The starting design was a 123-residue nanobody (VHH) directed at an excisionase from Cyanophyceae, and it had no reliably predicted position on that target.

Target sequence: MSYLKALPTNQPTVGIENKLLLTLKEVQALTGLSRETLREAIASGQLKAAIVGKAWRVKRKDLEEYIENL

Starting nanobody: QVQLVESGGALVQPGGSLRLSCAASGFTFSTYIMRWYRQAPGKEREWVAGIYPKGGVTSYEDSVKGRFTISRDDARNTVYLQMNSLKPEDTAVYYCAAIRPGSLFSGDIYAYWGQGTQVTVSS

Computed backbone of the complex, before any changes:
């Protein structure tokens, strides 16, 4: 028997639906993809990302496009 | 109407292998993200592995990489988890979950869940 239930949350993604720019931790929480998978996608150009300070940031629109092709 | 039925859980010795299955019905399986989660006694349910529908991209939680393999068979509406080199810390109830890709960007991400299958790794 199956039922509809919210996924487990990691709380670091509170309010993520309103963000235009996401950290890799937020992308992992949203998508369930590993850090290794995301780093490989960035390195290959499949996922656009930019370094802001010392950390990668991903535009929401670019993440949406990336997910559509997985 | 939606059904996810996990099977294949068993008691095994450390170092052993198991293959879990999750048979799906009531939705268009080939368009859904499929994931495995697990929950050990007294712990929060945690993500284990996932597989996307179009390109079949897979990913794994660090502690299972190289030991577990997720796969899907869209013709049979089934997702699998091959578990090798099992350890006592892998003991848990394993759940499959089905998620529409578009729902990832909702405030609350909902999934259909199965009832789970028990995996016990003990001497």
């Amino acid at each position: 028997m199956s039922y509809l239930k919210a996924l487990p949350t990691n709380q670091p993604t509170v309010g993520i639906e309103n963000k235009l720019l996401l950290t890799l931790k937020e992308v992992q929480a949203l998508t369930g993809l590993s850090r290794e998978t995301l780093r490989e996608a960035i390195a290959s150009g499949q996922l656009k990302a930019a370094i802001v300070g010392k950390a990668w940031r991903v535009k929401r629109k670019d993440l949406e496009e990336y997910i559509e092709n997985l | 109407q939606v059904q996810l039925v996990e099977s294949g859980g068993a008691l095994v010795q450390p170092g052993g292998s198991l293959r879990l299955s999750c048979a799906a019905s009531g939705f268009t399986f080939s368009t859904y993200i499929m994931r495995w989660y697990r929950q050990a006694p007294g712990k929060e349910r945690e993500w284990v592995a996932g597989i996307y529908p179009k390109g079949g991209v897979t990913s794994y939680e660090d502690s299972v990489k190289g030991r577990f393999t997720i796969s899907r068979d869209d013709a049979r509406n089934t997702v699998y988890l091959q578990m090798n080199s099992l350890k006592p810390e892998d003991t848990a109830v394993y759940y499959c979950a089905a998620i529409r890709p578009g729902s990832l960007f909702s405030g609350d991400i909902y999934a259909y869940w199965g009832q789970g299958t028990q995996v016990t790794v003990s001497s």

All structures and effects described here came from computation, and none was measured experimentally. Residues are numbered sequentially along each chain, not by an antibody scheme. Each variant was made from, and compared with, the best nanobody up to that point, called the parent sequence.

## Variant 1: Y52I

Tyr52 in CDR2, which had no assignable contacts, was replaced with isoleucine. The replacement was computed to be unfavorable and was dropped. Placement remained uncertain, so no contact explained the result.

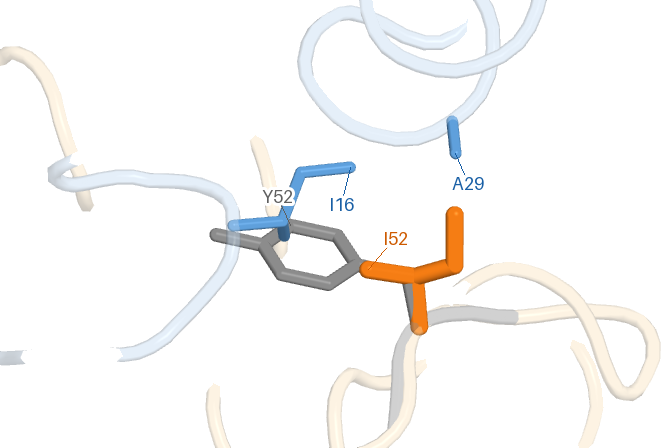
Y52I near target Ile16 and Ala29, with the old binder overlaid on the new pose, the old side chain gray, the new one orange and target residues blue. Dashes in these pictures mark polar contacts in a single prediction; a bond that most other predictions lack is treated as absent in the text.

## Variant 2: F105L

Phe105 in CDR3, likewise without defined partners, became leucine. Predicted affinity increased, and this variant became the parent sequence. The nanobody now adopted a defined position, with Leu105 against target Leu30, Arg60, Leu63 and Glu64 and its backbone hydrogen-bonded to Arg60. Leucine probably fitted this partly hydrophobic helical surface better than a rigid aromatic ring.

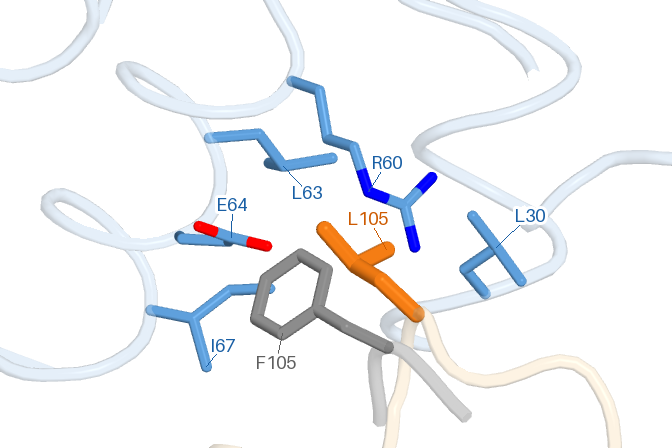
F105L among target Leu30, Arg60, Leu63, Glu64 and Ile67.

## Variant 3: L105T

Threonine replaced Leu105 in the patch around target Leu30 and Leu63. The variant was predicted to bind much more weakly. It could no longer be placed reliably, suggesting that threonine was too short and polar to cover this patch.

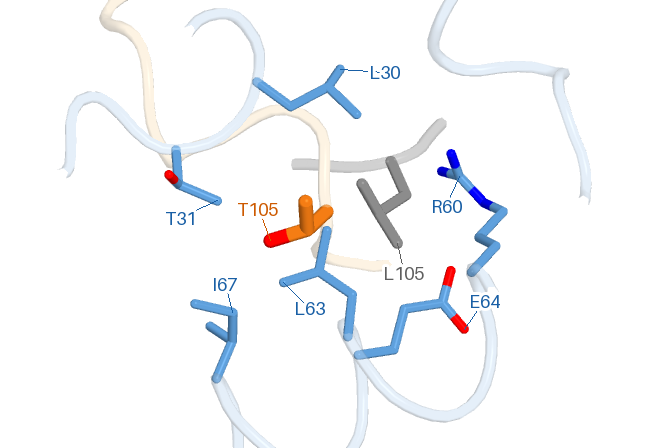
L105T beside target Leu30, Arg60 and Leu63.

## Variant 4: L104V/S106D/Y110G

Before these CDR3 replacements, Leu104 rested on target Ile67, Ser106 grazed target Glu17 and Arg60, and Tyr110 lay against target Leu4, Lys5 and Ala6. The combination was predicted to be strongly deleterious. No dependable binding mode remained. Lost hydrophobic contact or an aspartate near target Glu17 could have contributed, but the effects were not separated.

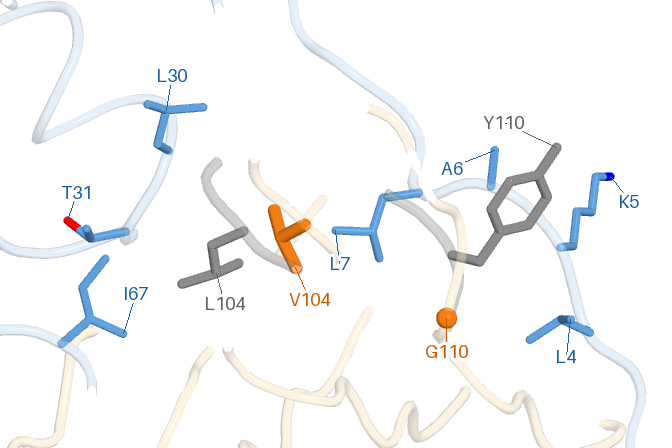
L104V and Y110G overlaid on the earlier pose, near target Leu4, Lys5, Ala6 and Ile67.

## Variant 5: R35I/G55T/I99Y

In the parent sequence, Arg35 in CDR1 hydrogen-bonded to the backbone of target Leu30, Gly55 in CDR2 paired backbone to backbone with target Leu70, and Ile99 in CDR3 contacted target Leu7. Replacing them together was computed to be favorable, and all three changes were carried forward.

In a shifted pose, Thr55 kept the backbone pairing and added packing and another hydrogen bond to Leu70, while Ile35 and Tyr99 had no persistent partners. Binder Lys54 also engaged Leu70, binder Trp47 met target Thr31, and framework contacts with target Ser2, Leu7 and Pro8 disappeared. A better hold on the target's C-terminus may have outweighed the losses, although no single replacement could be credited.

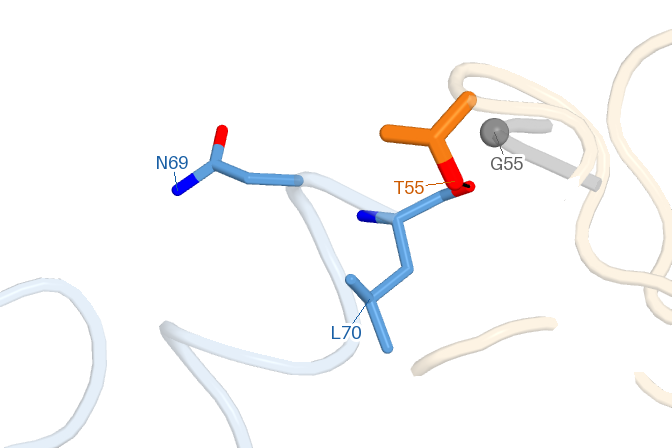
G55T beside target Asn69 and Leu70.

## Variant 6: T55S/L105F/G107A

Thr55 had held target Leu70, Leu105 had contacted target Leu30, Arg60, Leu63 and Ile67, and Gly107 in CDR3 had brushed target Lys5. Predicted affinity decreased sharply. The complex became poorly defined, consistent with the earlier preference for leucine at position 105, though the other replacements may also have mattered.

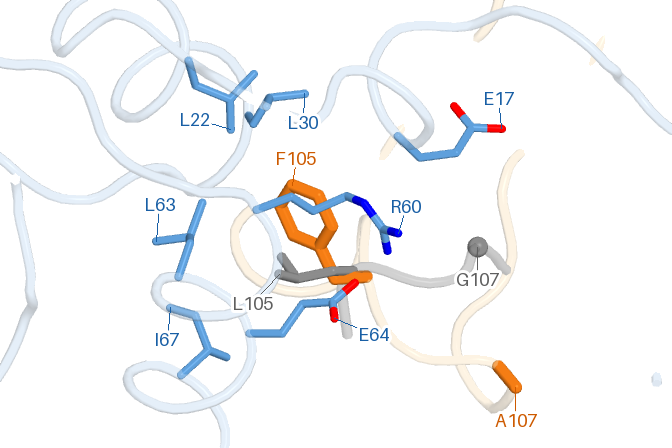
L105F and G107A near target Glu17, Leu30, Arg60, Leu63 and Ile67.

## Variant 7: Y52F/S59G/G102R

Tyr52 hydrogen-bonded to the backbone of target Thr31 and lay against target Leu33 and Leu70. Ser59 in CDR2 contacted target Gly32 and Leu33, and the backbone of Gly102 in CDR3 bonded to target Glu68. With all three replaced, the nanobody was predicted to bind more weakly.

Phe52 kept the packing without the hydrogen bond, Gly59 only grazed Gly32, and Arg102 formed a salt bridge with Glu68. The pose moved, separating binder Trp47 from target Thr31 and binder Val57 from target Leu70. The new charge pair apparently did not offset the losses.

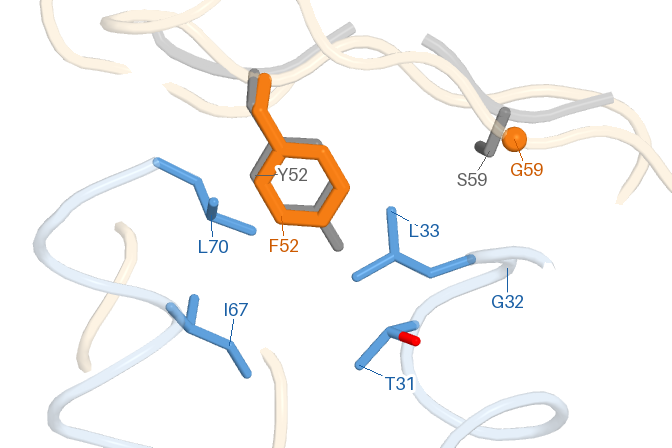
Y52F and S59G near target Thr31, Gly32, Leu33 and Leu70.

## Variant 8: T58A

Alanine replaced Thr58, a CDR2 residue in only marginal contact with target Leu33. This was computed to be highly unfavorable, and the nanobody lost its defined placement. So slight a contact did not explain the effect; threonine may have supported the local fold.

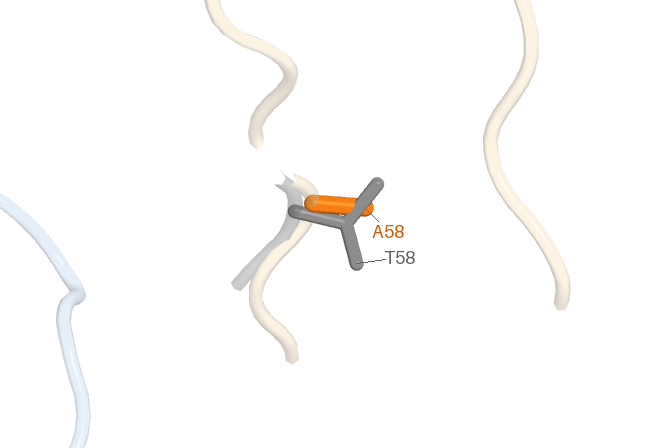
T58A overlaid on the earlier pose, with no target residue close enough to draw.

## Variant 9: Y52F

This replacement removed only the hydroxyl of Tyr52, the residue bonded to the backbone of target Thr31. A large decrease in predicted affinity followed. Phe52 still contacted target Leu33 and Leu70, but the pose shifted. Binder Val57 and Leu104 left target Leu70 and Ile67, respectively, although binder Ser59 gained a hydrogen bond to target Gly32. The hydroxyl therefore appeared to align the interface, and the other replacements in variant 7 had probably cushioned its loss.

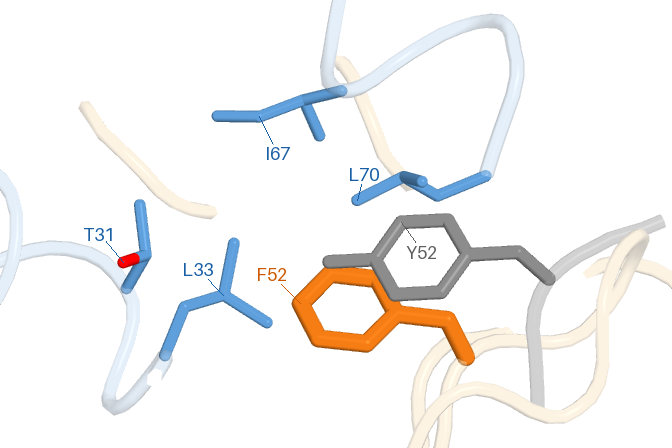
Y52F among target Thr31, Leu33, Ile67 and Leu70.

## Variant 10: G107A

Gly107, which scarcely reached target Lys5, was changed to alanine alone. The replacement was predicted to be strongly deleterious. In the altered pose, the Ala107 backbone hydrogen-bonded to Lys5, and binder Tyr37 to the backbone of target Leu7. These gains did not account for the outcome; CDR3 may have needed a conformation more accessible to glycine.

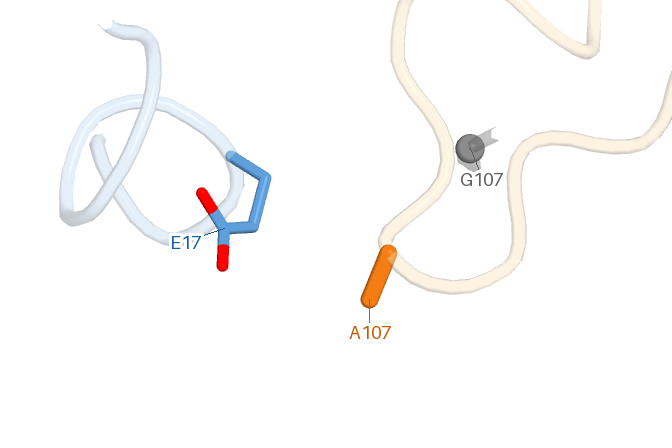
G107A near target Glu17, with the old binder overlaid on the new pose.

## Variant 11: P101F/L105D/I109N

Within CDR3, Pro101 lay against target Ile67 and Glu68, Leu105 occupied the patch around target Leu30 and Leu63, and Ile109 had no lasting contact. The variant was predicted to bind far more weakly, and its position was unresolved. Burying aspartate among hydrophobic residues was a plausible cause, though it was not tested alone.

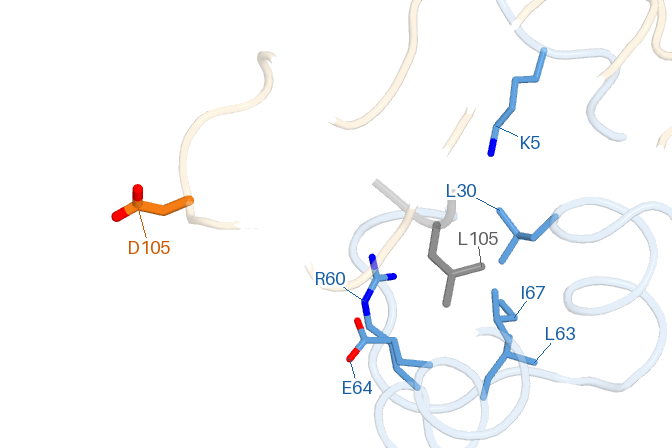
L105D overlaid on the earlier pose, near target Leu30, Arg60, Leu63 and Glu64.

## Variant 12: T55W

Tryptophan replaced Thr55, which both packed against and hydrogen-bonded to target Leu70. Predicted affinity fell steeply. Trp55 retained packing and backbone pairing but lost threonine's additional hydrogen bond. As the pose moved, binder Lys54 exchanged its contacts with target Glu68 and Leu70 for a bond to Asn69, and binder Gly56 paired with Leu70. The bulky ring probably disturbed the fit of CDR2 around the target's C-terminus.

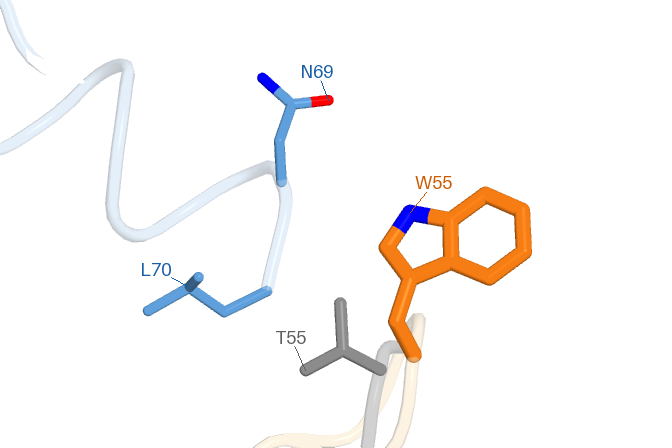
T55W beside target Asn69 and Leu70.

## Variant 13: I35R/G102R/Y110F

Ile35 and Tyr110 had no persistent contacts in the parent sequence, while the Gly102 backbone bonded to target Glu68. The combination was predicted to be beneficial and became the new parent sequence.

The restored Arg35 hydrogen-bonded to the backbone of target Leu30 and Thr31, Arg102 lay against Glu68, and Phe110 remained unengaged. A pose shift removed the contacts of binder Trp47 with target Thr31 and binder Val57 with target Leu70. Arginine suits both exposed carbonyls and acidic neighbors, so either arginine may have helped.

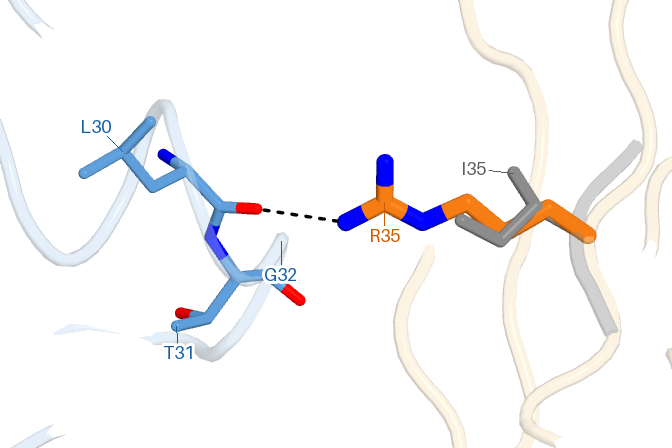
I35R beside target Leu30, Thr31 and Gly32.

## Variant 14: Y52H

Histidine took the place of Tyr52, which bridged target Thr31, Leu33 and Leu70. The change was computed to be very unfavorable and left no reliable pose. The smaller, more polar ring probably could not reproduce tyrosine's reach or packing.

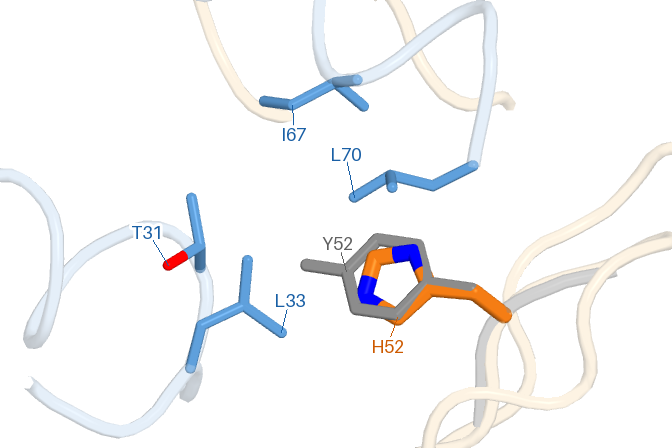
Y52H overlaid on the earlier pose, near target Thr31, Leu33 and Leu70.

## Variant 15: S59G

Ser59, now contacting target Gly32 and hydrogen-bonding to its backbone, was reduced to glycine. The variant was predicted to bind more tightly and was carried forward. Gly59 only brushed Gly32, but the nanobody shifted and its Val57 settled against target Leu33. Removing the side chain may have allowed a better fit to this target loop, outweighing the lost bond.

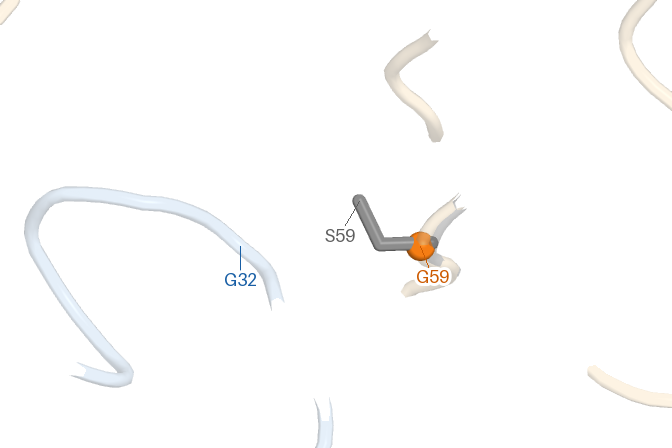
S59G beside target Gly32, with the old binder overlaid on the new pose.

## Variant 16: Y52M/P53F/T55S

In CDR2, Tyr52 engaged target Thr31, Leu33 and Leu70, while Pro53 grazed Leu70 and Thr55 bonded to it. Predicted affinity decreased greatly, and no clear binding mode emerged. Loss of the tyrosine was a likely contributor, given the single replacements at that position.

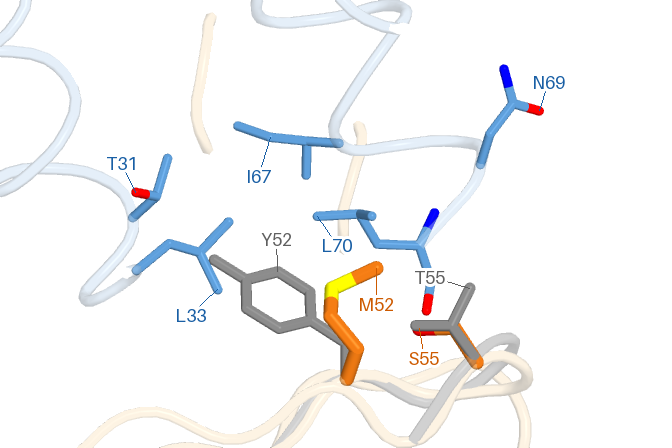
Y52M and T55S overlaid on the earlier pose, near target Thr31, Leu33 and Leu70.

## Variant 17: T55S/L105F/S106Q

Thr55 held target Leu70, Leu105 filled its hydrophobic patch with a backbone bond to target Arg60, and Ser106 lightly touched Arg60. These replacements were computed to be unfavorable.

Ser55 preserved threonine's contacts, and Gln106 had no stable partner. Phe105 contacted target Leu30, Leu63, Glu64 and Ile67 but lost Arg60. In the shifted pose, binder Tyr52 reached Ile67, while binder Arg102 lost the salt bridge it had made to target Glu68 in the parent sequence. Phenylalanine could thus be accommodated, but perhaps at the expense of nearby polar interactions.

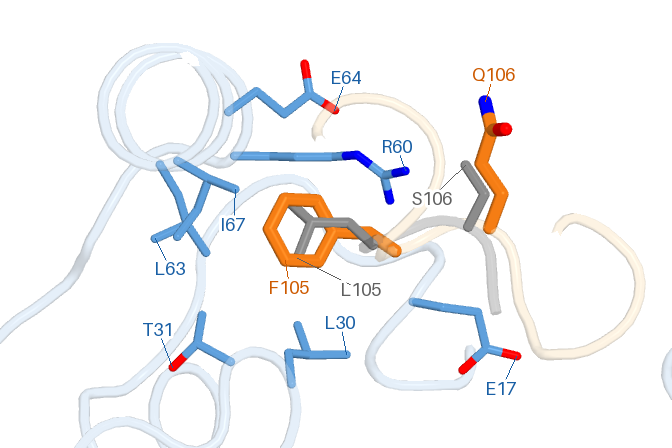
L105F and S106Q near target Leu30, Arg60, Leu63, Glu64 and Ile67.

## Variant 18: P53W

Pro53, at the edge of contact with target Leu70, became tryptophan. The variant was predicted to bind much more weakly. The pose changed and Trp53 found no steady partner, suggesting that proline mattered mainly for the shape of CDR2.

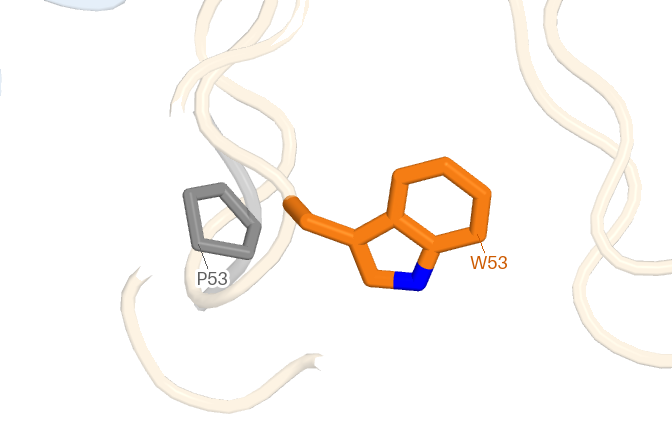
P53W with the old binder overlaid on the new pose and no target residue close enough to draw.

## Variant 19: Y52L

Leucine replaced Tyr52 at its site among target Thr31, Leu33 and Leu70. This was predicted to be highly deleterious, and the nanobody's position became uncertain. Hydrophobicity alone seemed insufficient without the ring and its hydroxyl.

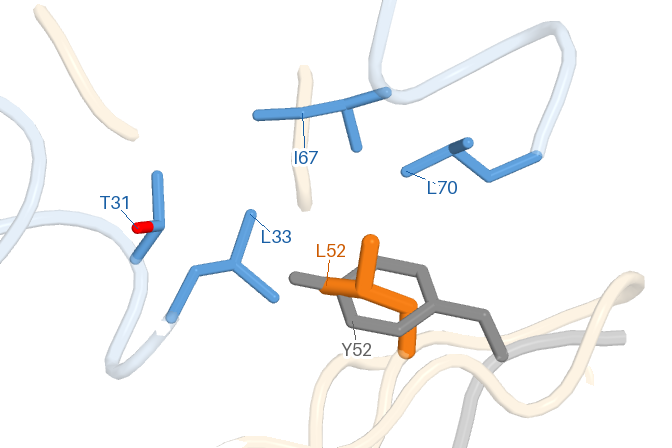
Y52L overlaid on the earlier pose, near target Thr31, Leu33 and Leu70.

## Resulting design and target preferences

Variant 15 was the best overall, differing from the start by G55T/S59G/I99Y/G102R/F105L/Y110F. It had a confidently modelled interface and was predicted to bind far more tightly than the starting design.

Final nanobody: QVQLVESGGALVQPGGSLRLSCAASGFTFSTYIMRWYRQAPGKEREWVAGIYPKTGVTGYEDSVKGRFTISRDDARNTVYLQMNSLKPEDTAVYYCAAYRPRSLLSGDIFAYWGQGTQVTVSS

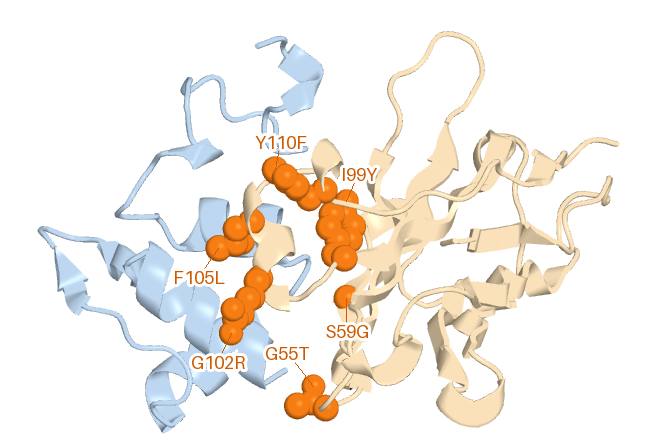
The final complex, with the target pale blue, the binder pale orange and side chains differing from the start as orange spheres.

The predictions favored a binder that covered the target's hydrophobic helical surface and hydrogen-bonded to the exposed backbone nearby. In CDR3, this meant leucine at position 105 against target Leu30, Arg60, Leu63 and Ile67, with binder Pro101 and Leu104 also covering Ile67. In CDR2, it meant tyrosine at 52, bonding to target Thr31 while contacting Leu33 and Leu70, and glycine at 59 beside target Gly32.

Binder Lys54 and a small hydroxyl-bearing residue at 55 held the target's terminal Leu70. Binder Arg35 reached the backbone of target Leu30 and Thr31, and binder Arg102 paired with target Glu68. The gains involving positions 35, 55, 99, 102 and 110 came only in combinations, so their individual value remained uncertain.

The predictions disfavored polar or aromatic residues at binder position 105, every tested substitute for Tyr52, and tryptophan at 53 or 55. They also favored leaving binder Thr58 and Gly107 intact, even though these residues made little contact with the target.